Nanobody design against a Thermoprotei MCM C-terminal domain protein

A glutamine at the end of a helix marks the site studied here, a largely helical surface on the minichromosome maintenance (MCM) C-terminal domain-containing protein of Thermoprotei. The binder was a nanobody of 120 residues. All structures were predicted, and every outcome was computed from them rather than measured.

Target sequence: MEEAVELARSELENFLATRVSRRYRLVLKLLAQGVREWGRLKRALEDAEGRELSDRVLHEILHQLRNHSIVDEENNFTDPVVRRAALRL

Starting nanobody: EVQLAESGGGLVEPGGSLRLSCAASGRTSTIIIMGWGRQAPGKQRELVATILADDTTDYVDSVKGRFTISRDNAKNTVYLQMNSLKPEDTAVYYCNAKILSLNDPDKDSWGQGTQVTVSS

A model of the two together, with the target as the first chain:
Amino acid sequence: MEEAVELARSELENFLATRVSRRYRLVLKLLAQGVREWGRLKRALEDAEGRELSDRVLHEILHQLRNHSIVDEENNFTDPVVRRAALRL
Amino acid sequence: EVQLAESGGGLVEPGGSLRLSCAASGRTSTIIIMGWGRQAPGKQRELVATILADDTTDYVDSVKGRFTISRDNAKNTVYLQMNSLKPEDTAVYYCNAKILSLNDPDKDSWGQGTQVTVSS
């Protein structure tokens, strides 16, 4: 149980290591705590960075998370073990 | 910036109840986890209860079944209902918020604290 969550966390870190933008980590943290709606996600990122962000930035991040089967089209984690791992990021 | 203001502390007899409140203001959209910590005299501060944006909650074993964390999103307010209080629960209770930050993965904010004293 704990071993599975730690393995999933290590795999998330590997995914993040291939990404230049630190925003992937922030979006994963938001999704893990249940912030899934576009407007809330975008506002949280903008507030964390202190500036406005284009829609393209968030669209690309969510697109990549979906392409790697980390989340589904409704921005739910496909695996609850991975969600618990994301809470540890 | 996020500001947290606690209220509701006081003196209560063993077995009694108190309800703490924490009002959050400022850049509240950056809050990812809310919670309550406590610091007894001579001890380190410890988190005792947390609540996520989807209302998922977690507690340390020493308060499970006695403390309940909840949230009123319309008021940006988090509560801690403390029942069956014991002398061991005597501490300053602090509201805590984990803050989303690009540069500091462990950023949080703490309130000023409210004293809870459980004594005969």

Residues are numbered sequentially along each chain, not by an antibody scheme. Each step made several swaps in the best nanobody so far, called the template, and was compared with it. Swapped residues always belong to the nanobody, and the partners they touch to the target.

1. Ala53Tyr altered a CDR2 residue resting on target Gln33. In CDR3, Leu100Tyr replaced a contact with Leu26, Lys29, Leu30 and Ala48, and Leu102Ala one with Arg22, Leu26 and Glu49. The variant was predicted to bind worse, and could not be placed reliably. Crowding by the tyrosines or lost nonpolar surface at 102 may have contributed.

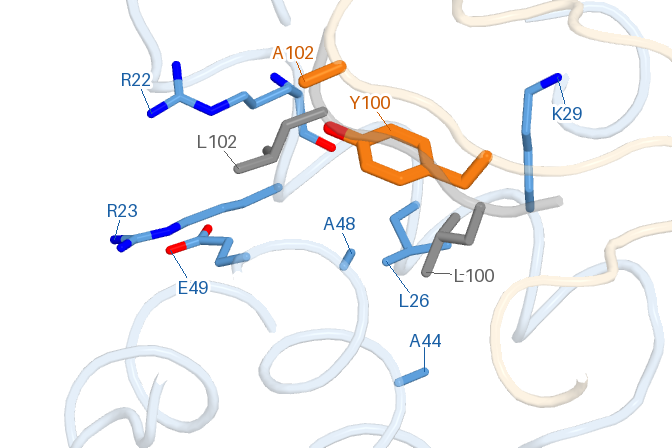
Leu100Tyr and Leu102Ala near target Arg22, Leu26 and Lys29, with old side chains gray, new ones orange and target residues blue. Each close-up shows one of several predicted models, with close polar atoms joined by dashes; the discussion ignores those that don't recur across predictions.

2. Ile33Thr changed a CDR1 residue without a steady partner, Ser101Arg one that grazed Leu26, and Leu102Tyr the leucine against Arg22, Leu26 and Glu49. This combination came out ahead in the prediction and became the template. Nanobody Thr33 hydrogen-bonded to target Gln33, and nanobody Asp106 gained a salt bridge with Lys29. Tyr102 kept the leucine's neighbours but lost its backbone hydrogen bond to Arg22, while Arg101 remained peripheral. The new polar pairings plausibly helped.

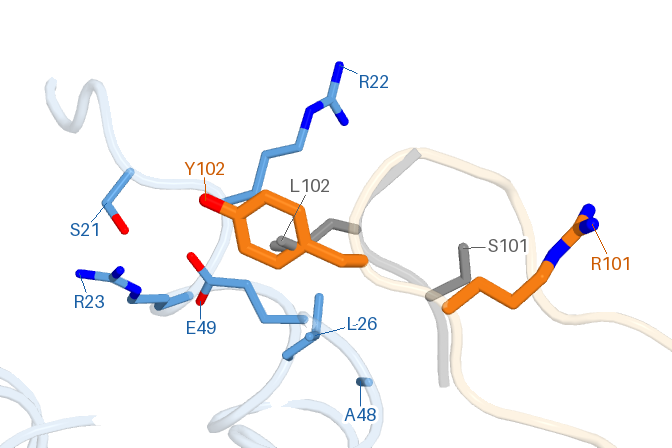
Leu102Tyr and Ser101Arg beside target Arg22, Leu26 and Glu49.

3. Arg27Lys changed a residue bonded to the backbone of target Asp47, Leu52Gln one lying against Leu87, and Ala53Ile one holding Gln33 backbone to backbone. The calculation strongly disfavored the set and gave no dependable pose. A polar amide may be a poor partner for Leu87, though no swap was isolated.

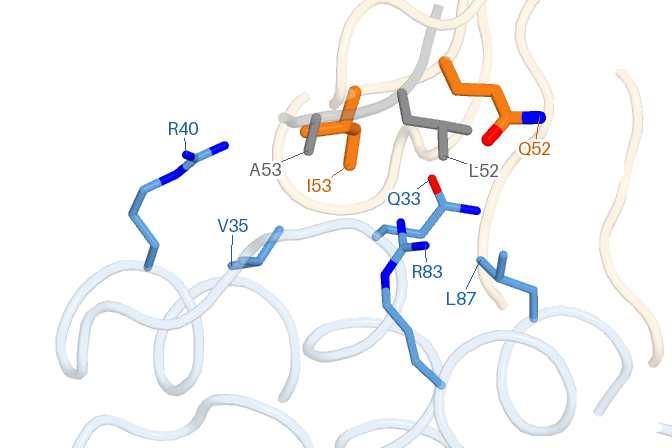
Ala53Ile and Leu52Gln with target Gln33, Val35 and Leu87.

4. Ile32Gln and Thr33Asn altered the CDR1 pair touching target Gln33, while Tyr102Lys removed the ring against Arg22, Leu26 and Glu49. Together they were expected to reduce affinity greatly. The binding mode became uncertain; lost nonpolar surface and a positive charge near Arg22 were possible causes.

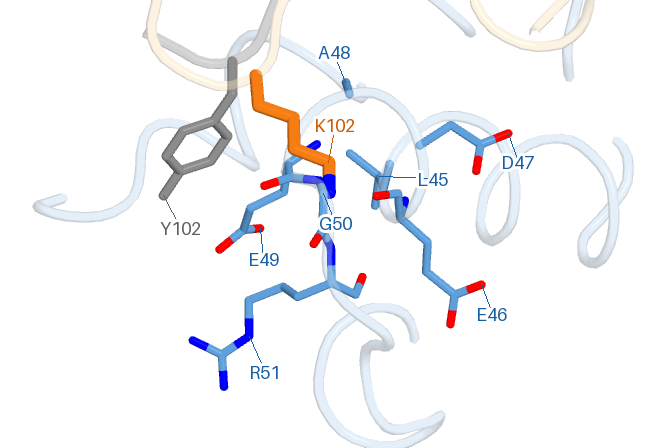
Tyr102Lys, laid onto the template's pose, near target Asp47, Ala48 and Glu49.

5. Leu52Tyr enlarged the neighbour of target Leu87, and Asp54Trp replaced a residue that bonded to the Gln33 backbone, touched Gly34 and formed a salt bridge with Arg83. The pair was predicted to be very harmful, and no trustworthy complex emerged. Tryptophan cannot supply that salt bridge, and both rings may have been too bulky.

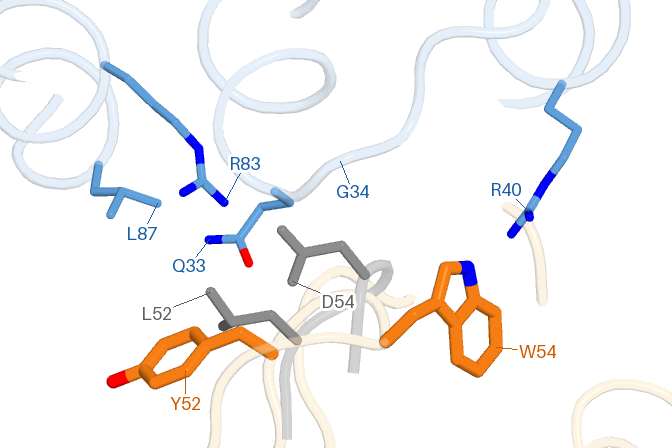
Asp54Trp and Leu52Tyr near target Gln33, Gly34, Arg83 and Leu87.

6. Ala53Ile was tried again at the contact with target Gln33, now with Asp55Gly, at a position lacking steady contacts, and Asn103Tyr, at one skimming Arg22. Predicted to bind far better, this design became the template. Ile53 kept a backbone hydrogen bond to Gln33 and extended to Val35, a natural nonpolar partner. Gly55 made no steady contact and Tyr103 only brushed Arg22 and Glu49; elsewhere, Tyr102 reached Arg23 and Arg27 eased off Asp47. The Val35 contact was the likeliest gain, but step 3 showed that Ile53 did not guarantee improvement.

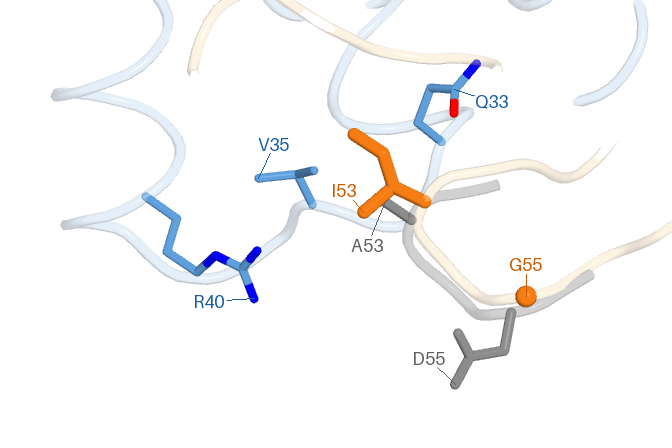
Ala53Ile and Asp55Gly beside target Gln33 and Val35.

7. Thr33Ile and Ile53Ala reversed earlier swaps at residues bonded to target Gln33, the latter also touching Val35. Tyr102Trp enlarged the ring against Arg22, Arg23, Leu26 and Glu49. The variant came out far behind in the prediction, with no settled pose. Giving up the threonine hydroxyl and the reach to Val35 could explain this, leaving tryptophan's own effect unknown.

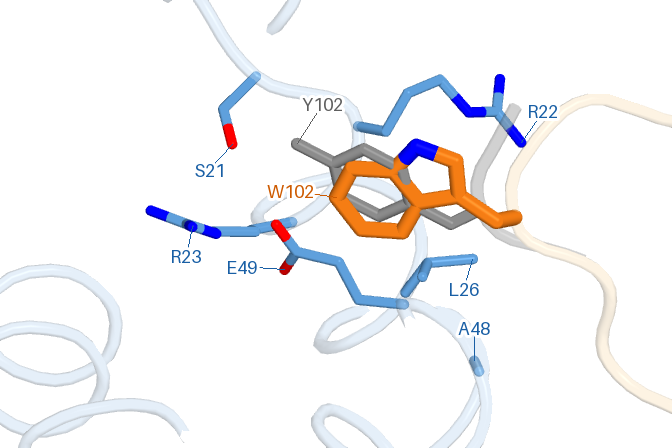
Tyr102Trp among target Arg22, Arg23, Leu26 and Glu49.

8. Ile32Tyr, Leu52Phe and Leu100Tyr put rings in place of aliphatic side chains that touched, respectively, target Gln33, Gln33 and Leu87, and the Leu26, Lys29 and Leu30 patch. A large loss of affinity was expected. The model could not seat the nanobody with confidence, perhaps because these positions lacked room for aromatics.

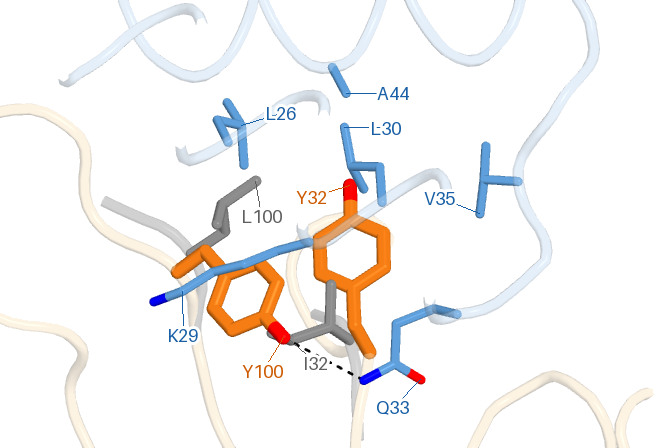
Leu100Tyr and Ile32Tyr near target Leu26, Lys29, Leu30 and Gln33.

9. Thr30Ser trimmed a residue against target Asp47 and Ala48, Thr33Ile removed a hydrogen-bonding partner of Gln33, and Tyr103Asn changed a faint contact with Arg22 and Glu49. These swaps were heavily disfavored by the calculation. Ser30 kept its neighbours, Asn103 bonded to Arg22, and nanobody Ser29 gained contact with Arg43 and a backbone bond to Asp47. However, Ile33 hardly reached Gln33, Ile53 lost its bond there, Leu52 left Leu87, and Arg27 lost its bond to Asp47. Loosening around Gln33 apparently outweighed the peripheral gains.

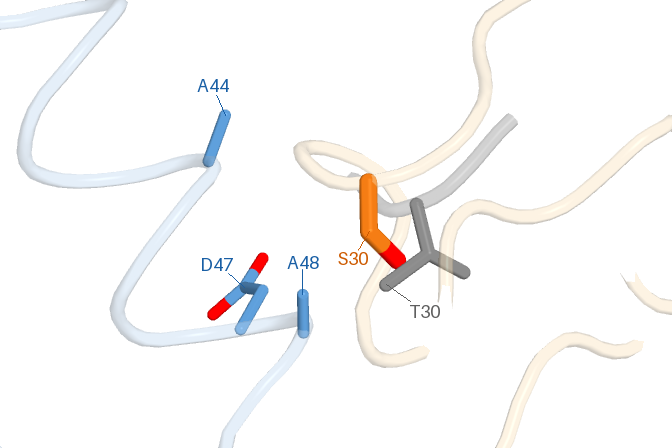
Thr30Ser beside target Asp47 and Ala48.

10. Ser29His replaced a residue hydrogen-bonded to target Asp47, Ile32Asn one against Gln33, and Leu100Trp the leucine on Leu26, Lys29 and Leu30. Binding was predicted to be much worse, and the placement was unreliable. An oversized ring at 100 would agree with steps 1 and 8, although polarity at 32 may also have hurt.

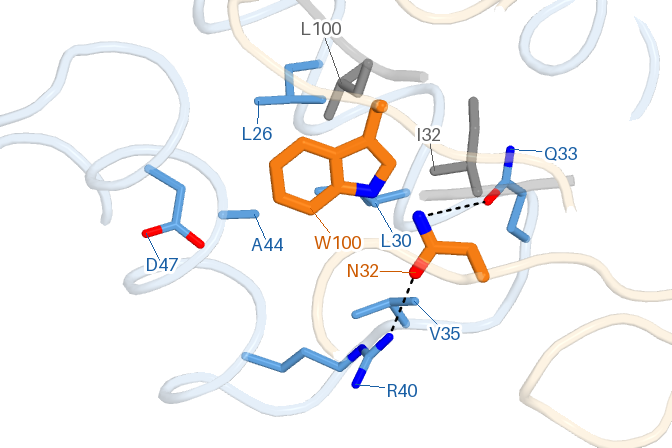
Leu100Trp and Ile32Asn near target Leu26, Leu30 and Gln33.

11. Leu52Ile reshaped the contact with target Gln33 and Leu87, and Tyr102Glu put an acid where the ring met Arg22, Arg23, Leu26 and Glu49. The prediction put this pair far behind. Ile52 retained both partners, though Asp54 lay less closely on Gln33. Glu102 lost Arg22 and Arg23 and sat near the like-charged Glu49. That repulsion and the missing ring probably outweighed its new salt bridge with Arg51 and Tyr103's closer contact with Arg22.

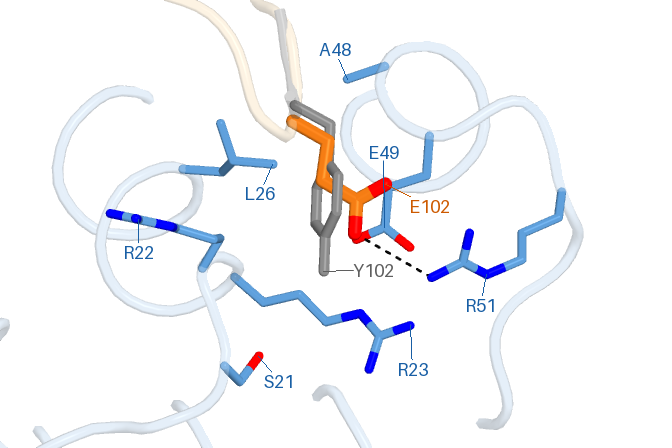
Tyr102Glu with target Arg22, Leu26, Glu49 and Arg51.

12. Arg27Lys changed the residue bonded to the target's Asp47 backbone, Asp54Asn neutralized the partner of Arg83, and Tyr102Met replaced the ring spanning Arg22, Arg23, Leu26 and Glu49. The set was predicted to be severely harmful. Lys27 scarcely met Asp47, and Asn54 kept its backbone bond to Gln33 but lost Gly34 and the salt bridge. Met102 preserved the ring's partners and added Ala48, while Ser29 reached Arg43. The missing charge at 54 was therefore a leading suspect.

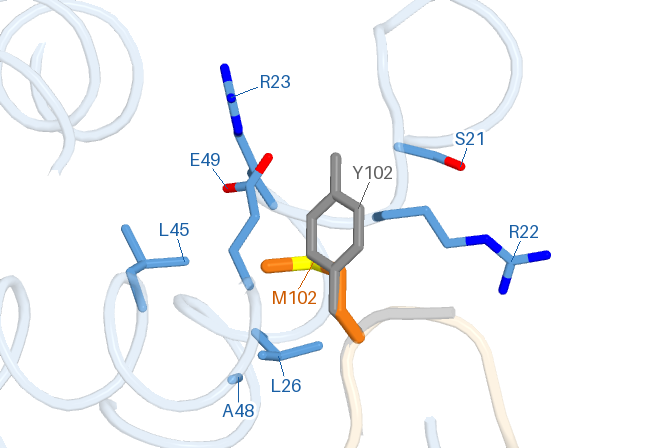
Tyr102Met among target Arg22, Arg23, Leu26 and Glu49.

13. Ser29Asn and Thr33Val altered residues hydrogen-bonded to target Asp47 and Gln33, respectively, and Tyr103Phe one at the fringe of Arg22 and Glu49. The calculation disfavored them by a wide margin and left the pose in doubt. Valine has threonine's shape without its hydroxyl, so losing the Gln33 bond was a plausible cause.

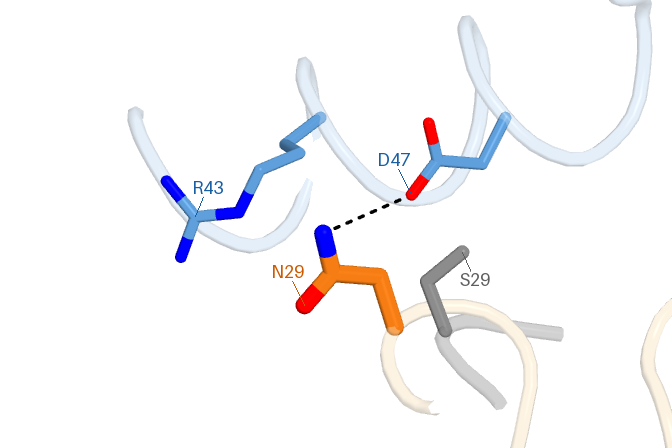
Ser29Asn near target Arg43 and Asp47.

14. Ile53Pro changed the residue on target Gln33 and Val35, Leu100Ile the one on Leu26, Lys29 and Leu30, and Tyr103Asn a marginal neighbour of Arg22 and Glu49. Affinity was expected to fall sharply, and no credible arrangement was found. Proline lacks a backbone NH and restricts the loop, which may have disturbed the pairing with Gln33.

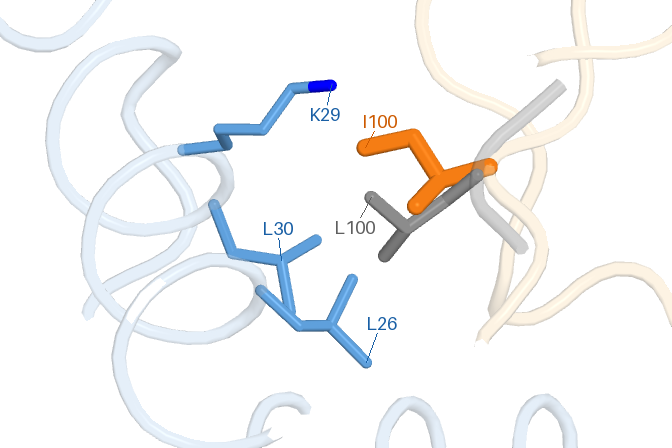
Leu100Ile against target Leu26, Lys29 and Leu30.

15. Ser29Met removed a hydrogen-bonding partner of target Asp47, Ile53Ser shortened the side chain reaching Val35, and Asp54Gln uncharged the residue paired with Arg83. This variant was predicted to bind far worse. Its orientation was unresolved, but CDR2 had presumably lost both nonpolar contact and its salt bridge.

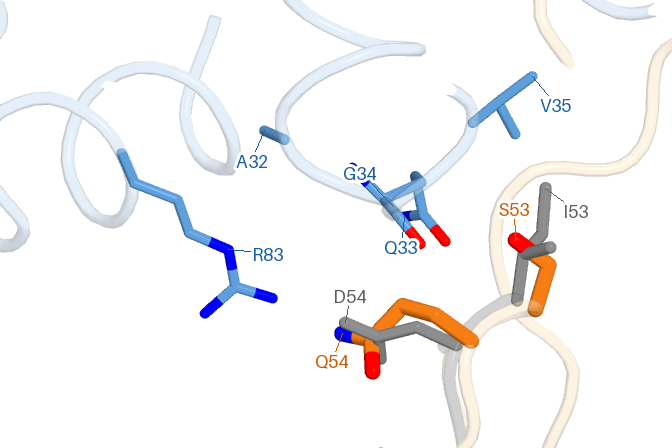
Asp54Gln and Ile53Ser, laid onto the template's pose, near target Gln33, Val35 and Arg83.

16. Thr33Asn, Leu52Thr and Asp54Leu all changed neighbours of target Gln33, with Leu52 also touching Leu87 and Asp54 also meeting Gly34 and Arg83. The trio came out well behind in the prediction, without a convincing complex. Threonine was probably too short for Leu87, and leucine offered Arg83 no countercharge.

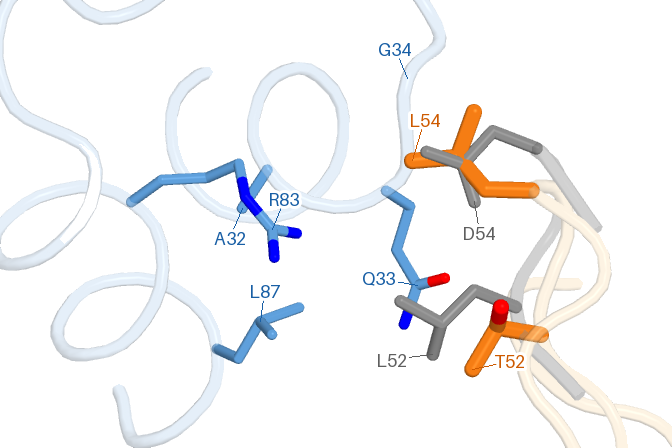
Asp54Leu and Leu52Thr near target Gln33, Arg83 and Leu87.

17. Thr30Gly removed the side chain against target Asp47 and Ala48, and Asp104Gly removed one with no steady partner. The pair was predicted to be helpful and was carried into the template. Gly30 made no lasting contact and Gly104 only grazed Arg22, while Arg27 lost its bond to Asp47 and Tyr102 left Arg23. The contacts did not explain the gain; greater loop freedom was one possibility.

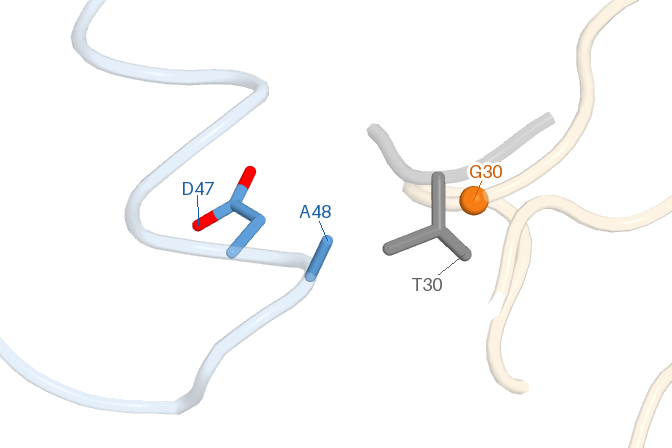
Thr30Gly beside target Asp47 and Ala48.

18. Ile53Leu altered the contact with target Gln33 and Val35, Tyr102Leu that with Arg22, Leu26, Ala48 and Glu49, and Gly104Tyr a slight one with Arg22. The calculation judged the variant far less favorable. Yet Leu53 kept its partners, and Leu102 added Arg23 and a backbone bond to Arg22, while Tyr104 found no steady partner. Contacts again gave no explanation, though lost flexibility at 104 or subtler changes in fit may have mattered.

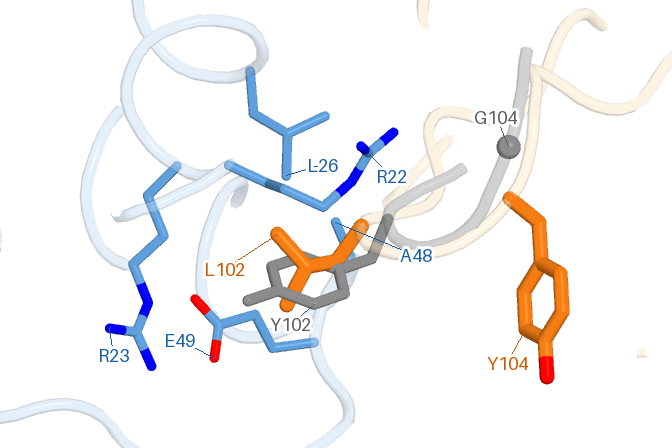
Tyr102Leu and Gly104Tyr near target Arg22, Leu26 and Glu49.

The best design was that of step 17, carrying Thr30Gly, Ile33Thr, Ala53Ile, Asp55Gly, Ser101Arg, Leu102Tyr, Asn103Tyr and Asp104Gly. It was predicted to bind far better than the starting nanobody, with a confidently modelled interface.

Final nanobody: EVQLAESGGGLVEPGGSLRLSCAASGRTSGIITMGWGRQAPGKQRELVATILIDGTTDYVDSVKGRFTISRDNAKNTVYLQMNSLKPEDTAVYYCNAKILRYYGPDKDSWGQGTQVTVSS

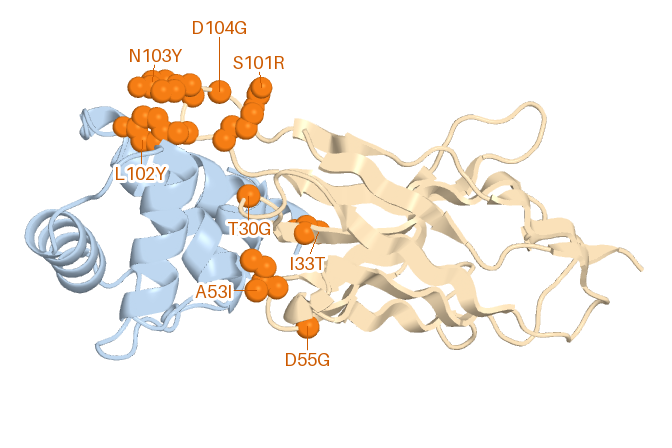
The final complex, with the target pale blue, the nanobody pale orange and side chains differing from the start as orange spheres.

The predictions favored a binder that surrounds target Gln33, with a hydroxyl from Thr33, backbone hydrogen bonds from positions 53 and 54, and aliphatic contact from Ile32, Leu52 and Ile53, the last two extending to Leu87 and Val35. They also favored Leu100 on target Leu26, Lys29 and Leu30, a tyrosine at 102 across Arg22, Leu26, Ala48 and Glu49, and aspartates at 54 and 106 opposite Arg83 and Lys29. Contact between CDR1 and target Asp47 appeared dispensable. Since swaps were always combined, the cautions remain inferences: the calculation disfavored designs with rings at 32, 52 or 100, a charge at 102, or the loss of Thr33 or Asp54.